The starting design is a 123-residue nanobody aimed at a DUF2703 domain-containing protein from Chloroflexota.

Target sequence: MEKIQFLFIEECPSTEQTWNDLLDCLNILGITIQPERIAIQDDFEAEFHCFQGSPSIKVDGVDLWKRDQAEFHMGYRSYTTPDGLSDRPTQEMLTDQLKLHL

Starting nanobody: QVQLQESGGGLVQAGDSLRLSCAASGRTFGINAMGWFRQAPGKEREFVAASDGGGYVRDSVKGRFTISRNNAKNTVYLQMNSLKPEDTAVYYCVAKELEWRNGKYVFKEKEYWGQGTQVTVSS

Co-folded model of the target and the binder:
């Protein structure tokens, strides 16, 4: 694990909660890598980053919940959580995915 | 294995121009897009410009910044005119490969990054 990227759309209501959950998970796991915040502003940038919707977290260039898709554009994504569909992952989901990269 | 080296940063006055260069070396076969990001202290890393055969320039710097590329040298250039204090940042070079998928070229996920070059614009 060398690079962590947090990708979002500025209007996304889930941005700050997901960011704070990410920081907490990294701290709990003893991961000292500073994640990079990246605001996506248009479809070109979404394509460049292979952006799967706001919010997204990438480790070493790969989305933690990667879907096979041929097209990328501005938009939001859904996460399947134990409590149903959500606009962000739970802290437990983040922790579990980050552990796979340790 | 691709290495990117930025150059051309420095300290300038508001209204000045600078030209940044980024040269790619190593296994550069397949590098089809090169571009620039910037990050000021305490701010998000933001896209600035990219050349993938055409040109993309983020609206916030459009009209002031121009991107160009010399494919024979594997080098991308960022011409920055009419610099403002808010352009102060570390400027990072980035490179990506394209792949053919479903009837079009798309960016591959692998990103190659430079170490950055500081641009400081004083008022």
């Amino acid at each position: 694990m060398e690079k962590i990227q947090f990708l979002f759309i500025e209007e996304c209501p889930s941005t700050e909660q997901t960011w704070n959950d990410l920081l907490d998970c990294l701290n709990i796991l003893g991961i000292t890598i500073q994640p990079e915040r990246i605001a996506i502003q248009d479809d070109f940038e979404a394509e460049f980053h292979c952006f799967q919707g706001s919010p997204s977290i990438k480790v070493d260039g790969v989305d933690l919940w990667k879907r096979d898709q041929a097209e990328f554009h501005m938009g939001y994504r859904s996460y399947t959580t134990p409590d149903g569909l959500s606009d962000r992952p739970t802290q437990e989901m983040l922790t579990d995915q980050l552990k796979l990269h340790l | 294995q691709v290495q990117l080296q930025e150059s051309g940063g420095g300290l300038v006055q508001a209204g000045d121009s600078l030209r940044l260069s980024c040269a790619a070396s190593g296994r550069t076969f397949g590098i089809n897009a090169m571009g620039w990001f910037r990050q000021a202290p305490g701010k998000e890393r933001e896209f600035v410009a990219a050349s993938d055969g055409g040109g993309y320039v983020r609206d916030s710097v459009k009209g002031r910044f121009t991107i160009s590329r010399n494919n024979a040298k594997n080098t991308v250039y960022l011409q920055m005119n009419s610099l403002k204090p808010e352009d102060t940042a570390v400027y990072y070079c980035v490179a990506k490969e394209l792949e053919w998928r479903n009837g079009k070229y798309v960016f591959k996920e692998k990103e190659y990054w430079g170490q950055g070059t500081q641009v400081t614009v004083s008022s």

Residues are numbered sequentially along each chain, not by an antibody scheme. Every structure and outcome here is a model's view of the interface, not a lab measurement.

The nanobody sits against a target helix carrying F44, E45, E47, F48 and H49. It covers this helix with framework residues F37 and F47, A50 and Y56 from CDR2, and V94, K96 and F107 from CDR3. Around the edges, binder E109 forms a salt bridge with target K66, and binder E111 hydrogen bonds to target Q5. Each candidate is built on the running best, which begins as this design.

## Candidate 1: F107W

The model predicts greatly impaired binding for F107W. Binder F107 rests against target F44, E47 and F48, but with tryptophan there, the nanobody cannot be placed reliably. The larger ring may not fit the space. The starting design stays.

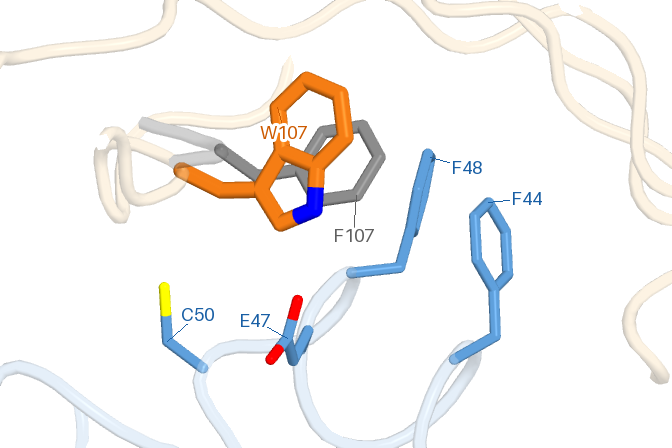
F107W, with the old side chain in gray, the new one in orange, and target F44, E47, F48 and C50 in blue. Only one of the repeated predictions is pictured each time, with dashes for its possible hydrogen bonds; the text counts only contacts that most of the models share.

## Candidate 2: Y56R/E109D

By the model's reckoning, Y56R/E109D is a stronger binder than the running best. At binder position 56, arginine gives up tyrosine's hydrogen bonds to target D42 and E45 but still leans on F44. The shorter D109 keeps the salt bridge to target K66 while losing the packing against C50 and K66. Nearby contacts shift too, with binder F47 gaining a backbone hydrogen bond to target E45 and leaving F48.

A positive charge may suit this acidic stretch of the target, though neither swap can be credited alone. Both are carried forward.

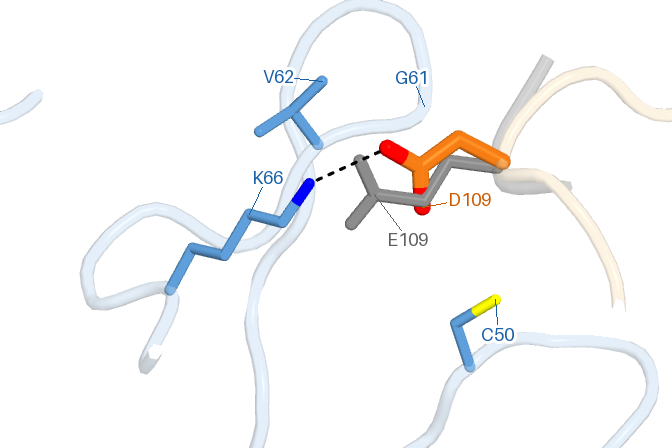
E109D beside target C50, G61, V62 and K66.

## Candidate 3: D109E/E111Y

The D109E/E111Y variant shows much poorer predicted binding. In the running best, binder D109 pairs with target K66, while E111 touches target F48, hydrogen bonds to H49 and forms a salt bridge with K58. The variant has no dependable pose. Since the starting design accommodated E109, suspicion falls on the bulky, uncharged tyrosine. Neither swap is kept.

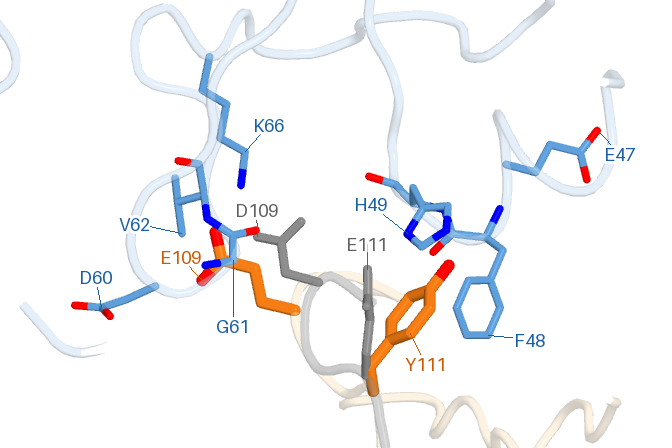
D109E/E111Y laid onto the earlier pose, near target F48, H49 and K66.

## Candidate 4: R56Y/E111D

For R56Y/E111D, the computed result is a large loss relative to the running best. Binder R56, which lies against target F44, reverts to tyrosine, and E111 keeps its charge but loses a carbon. No convincing complex emerges. Aspartate may be too short to reach target H49 and K58, although the reversion could also contribute.

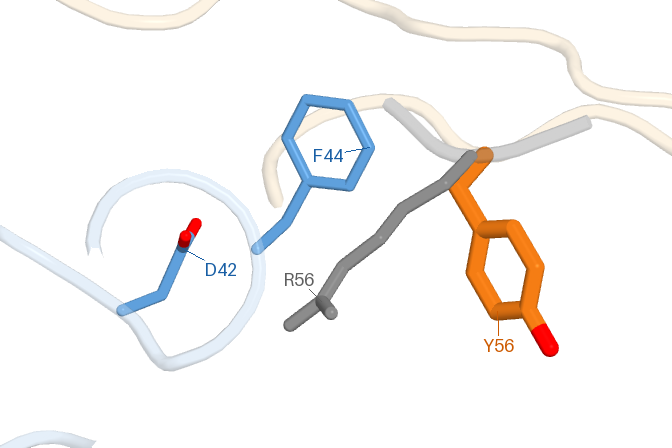
R56Y overlaid on the earlier pose, with target D42 and F44.

## Candidate 5: E111H

The model reports severely impaired binding for E111H. Changing this binder position alone is enough to leave the docking uncertain. Histidine cannot supply the negative charge that paired with target K58. Together with the tyrosine and aspartate variants, this suggests that both glutamate's charge and its reach matter, and E111 stays.

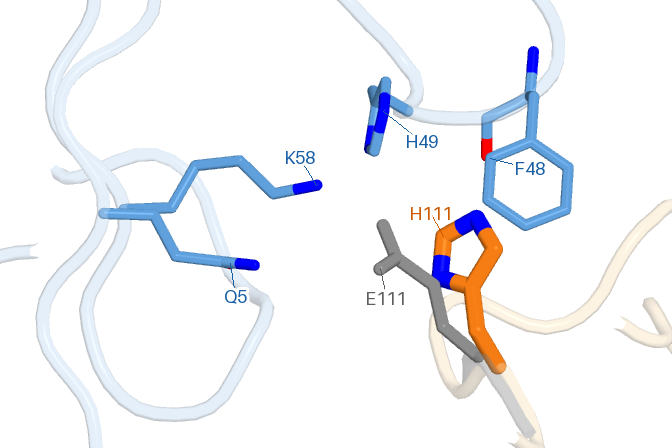
E111H placed on the earlier pose, among target Q5, F48, H49 and K58.

## Candidate 6: V94I

As modelled, V94I is a far weaker binder than the running best. Binder V94 sits against target F48, and with just one more carbon the model no longer settles on an arrangement. Isoleucine is also hydrophobic and branched, so crowding is the likely problem. Valine is retained.

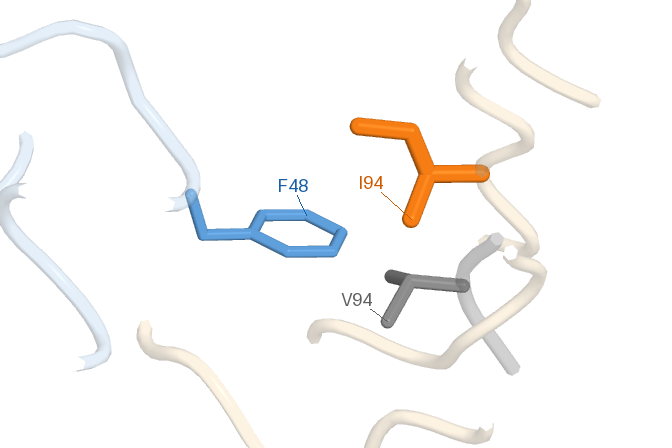
V94I next to target F48.

## Candidate 7: F107G/K108Y

The F107G/K108Y variant shows far poorer binding in the prediction. Glycine removes the binder ring that met target F44, E47 and F48, while tyrosine replaces a lysine that only grazed target C50. There is no trustworthy pose to inspect. The missing ring is the more plausible cause, but this pair cannot prove it.

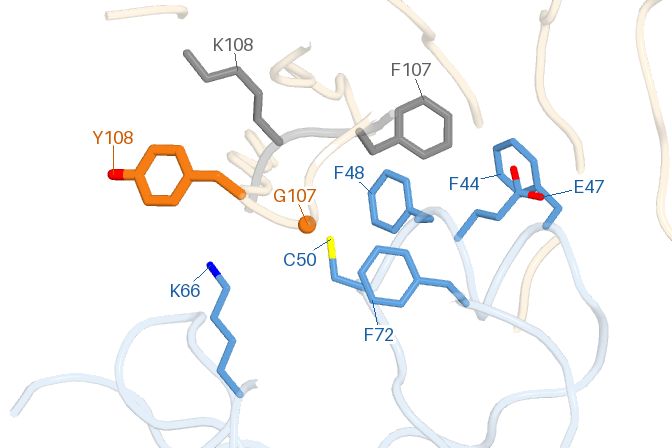
F107G/K108Y laid onto the earlier pose, with target F44, E47, F48 and C50.

## Candidate 8: R58K/F107S

Predicted binding for R58K/F107S comes out as a heavy loss against the running best. Binder R58 only brushes target Q41 at this stage, and lysine preserves its charge. Serine is a more drastic change, leaving a small polar group where F107 covered the target helix. That may be why the model cannot seat this variant, though the swaps are not separated.

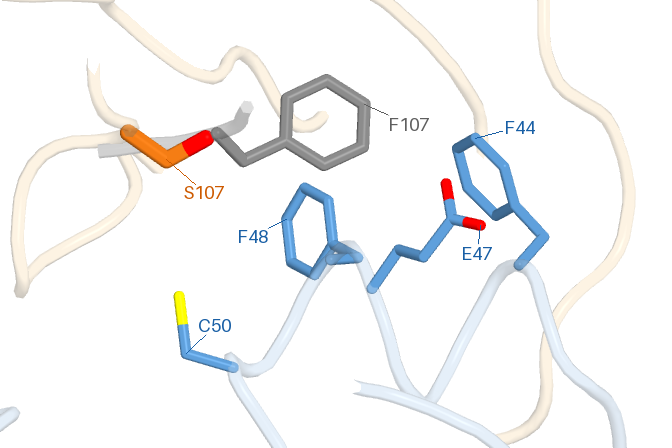
F107S overlaid on the earlier pose, facing target F44, E47, F48 and C50.

## Candidate 9: D52F

The model's verdict on D52F is impaired binding. Binder D52 hardly reaches target F44, whereas phenylalanine packs against it. Elsewhere, binder F37 trades target E45 for H49, binder F47 loses its backbone hydrogen bond to E45, and binder E44 moves from target A39 to F8 and R37.

The new ring may nudge the nanobody into a less favorable position, so that a local gain costs more than it brings. D52 stays.

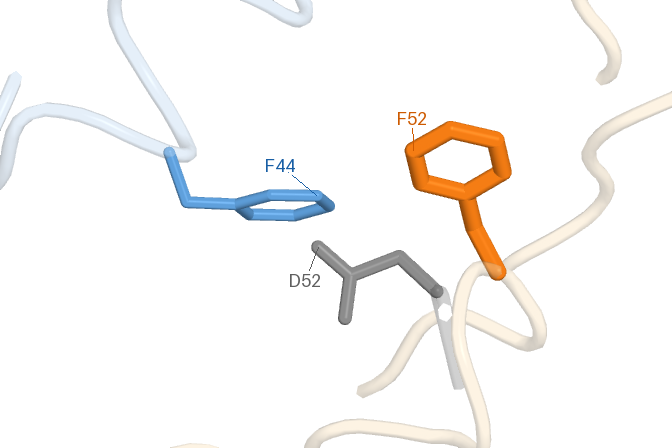
D52F alongside target F44.

## Candidate 10: A95M/F107K

In the model's estimate, A95M/F107K binds much more weakly than the running best. Binder A95, in marginal contact with target F48, grows considerably, and the F107 ring gives way to a charged chain. The model finds no secure placement. Crowding at 95 could be responsible, as could putting a charge beside target F44 and F48. Both swaps are dropped.

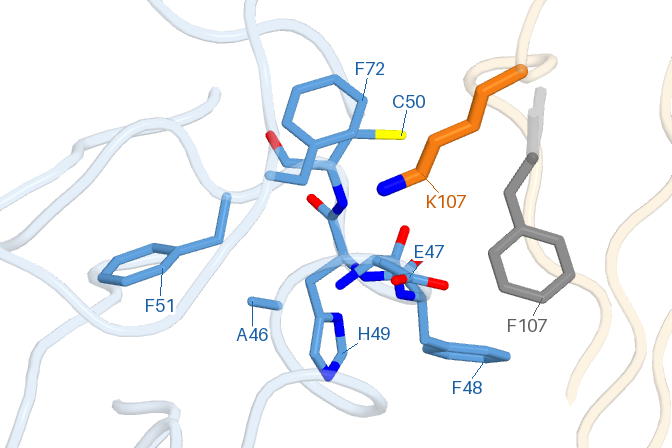
F107K set onto the earlier pose, near target E47, F48, H49 and C50.

## Candidate 11: A50M

The A50M variant shows much better predicted binding. Binder A50 touches only target F44, but methionine reaches both F44 and F48, with no other contacts gained or lost. Its flexible, nonpolar chain probably fills spare room beside the rings without disturbing its neighbors. A50M joins Y56R/E109D in the running best.

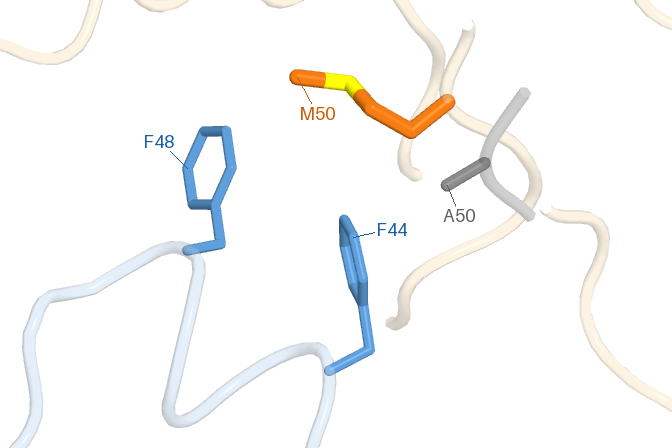
A50M with target F44 and F48.

## Candidate 12: D109M

With D109M, computed binding falls far below the running best. Binder D109's salt bridge to target K66 disappears, and methionine lies against target G61 instead. Binder R45 also loses its salt bridge to target E36, and binder R101 comes close to the like-charged K66.

New contacts from binder K104 and V106 to target A70 apparently cannot compensate. Position 109 seems to need an acid, and aspartate remains.

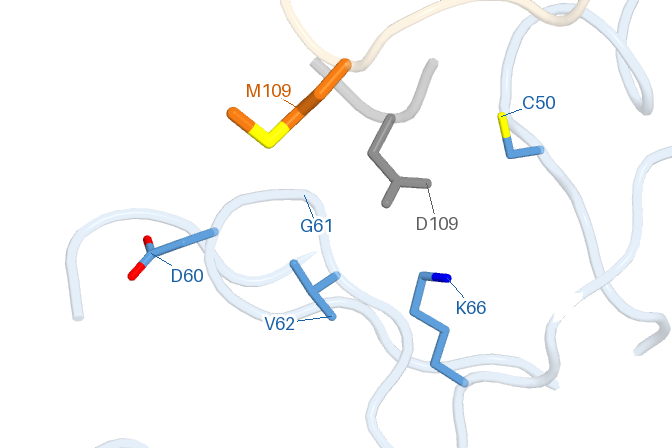
D109M near target C50, G61, V62 and K66.

## Candidate 13: F107I

For F107I, the model returns sharply impaired binding. Binder F107's packing on target F44, E47 and F48 gives way to an uncertain pose. Being hydrophobic is evidently not enough: isoleucine is shorter and branches near the backbone, so it may not cover the same surface.

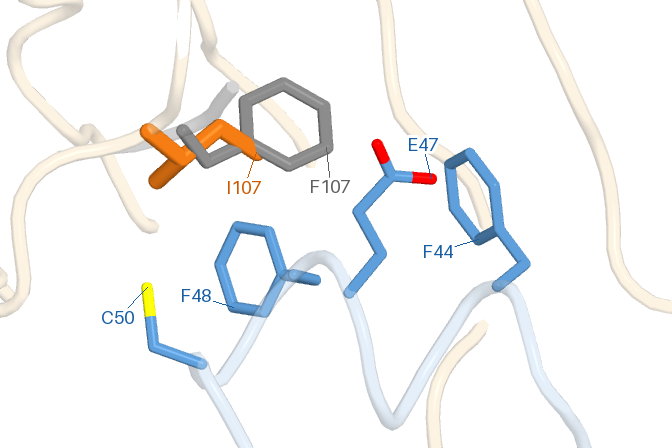
F107I beside target F44, E47, F48 and C50.

## Candidate 14: N102R/F107M

By the model's reckoning, N102R/F107M is about as good a binder as the running best. Binder M107 holds on to target E47 and F48 but loses F44. Binder N102 had no steady contact, while R102 packs against target D68 and A70, forming a salt bridge with D68 and a hydrogen bond to its backbone. Binder R101 also pairs with D68, though binder D52 approaches the like-charged target E47.

Methionine may be long and pliable enough to stand in for the ring, or the new contacts may offset a loss. The running best is unchanged.

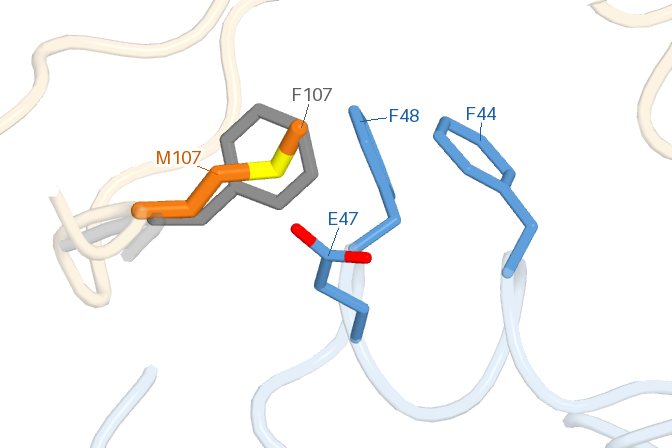
F107M with target F44, E47 and F48.

## Candidate 15: F107T

The F107T variant shows much poorer modelled binding. With the binder ring removed from target F44, E47 and F48, no reliable complex is found. Threonine branches like isoleucine but is smaller and polar, which probably makes it a poor partner for these aromatic side chains.

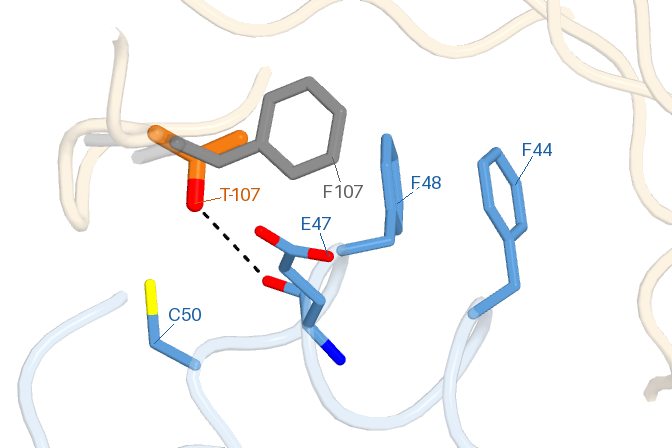
F107T among target F44, E47, F48 and C50.

## Candidate 16: K96I

For K96I, the predicted result is a steep loss relative to the running best. Binder K96 both lies against target F48 and hydrogen bonds to its backbone. Isoleucine has neither lysine's reach nor its polar tip, which may explain why the docking becomes unclear. Lysine is kept.

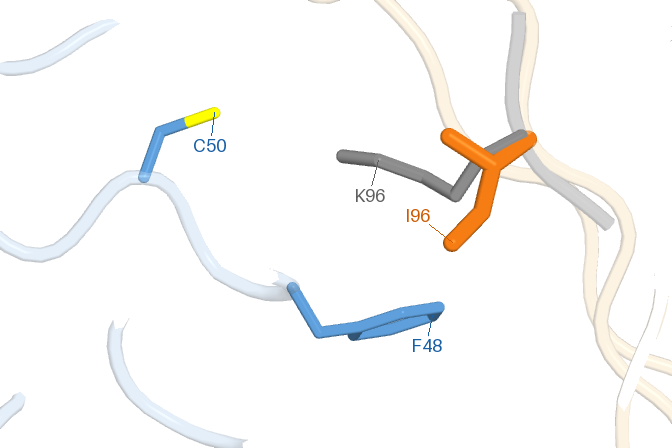
K96I laid onto the earlier pose, next to target F48 and C50.

## Candidate 17: K108R

The model predicts essentially unaltered binding for K108R. Either binder side chain only skims target C50, so little changes locally. Binder R101 gains a hydrogen bond to the backbone of target A70 without clear benefit, and the swap is not adopted.

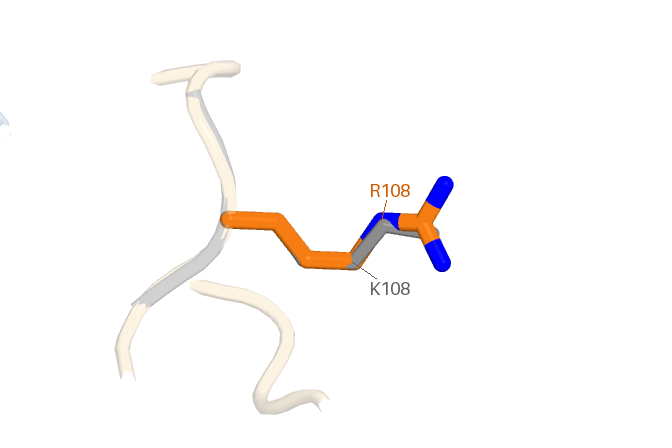
K108R, with no target residue close enough to be drawn.

## What this target wants

The best design overall is A50M/Y56R/E109D, which has a confidently modelled interface and is predicted to bind far better than the start.

Final nanobody: QVQLQESGGGLVQAGDSLRLSCAASGRTFGINAMGWFRQAPGKEREFVAMSDGGGRVRDSVKGRFTISRNNAKNTVYLQMNSLKPEDTAVYYCVAKELEWRNGKYVFKDKEYWGQGTQVTVSS

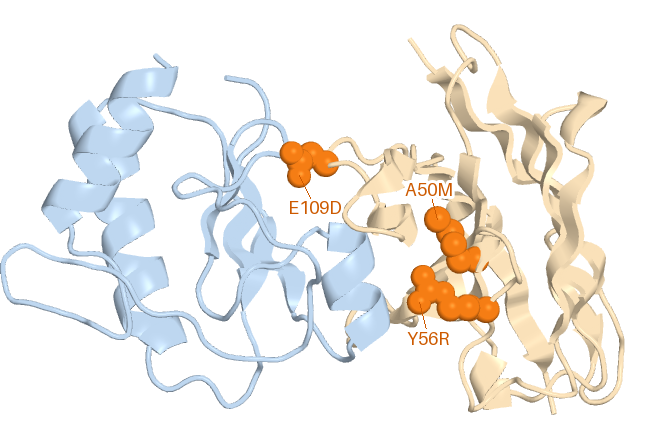
The final complex, with the target in pale blue, the binder in pale orange and the A50M/Y56R/E109D side chains as orange spheres.

The predictions favor a closely fitted hydrophobic surface around target F44 and F48, built from binder F37, F47, M50, V94, F107 and W113. Methionine at 50, reaching both rings, is the clearest single gain. Position 107 prefers phenylalanine, and methionine is the only tested replacement that holds level, in the company of N102R.

Around that core, the predictions favor specific polar partners on the binder: lysine at 96 for the backbone of target F48, an acid at 109 for target K66, and glutamate at 111 beside target H49. Arginine at 56 pairs with target E47 in the final model, although its benefit is never separated from that of D109.

They argue against extra bulk at binder positions 52 and 94, against small, polar, beta-branched or oversized residues at 107, and against giving up the charged side chains at 96, 109 and 111.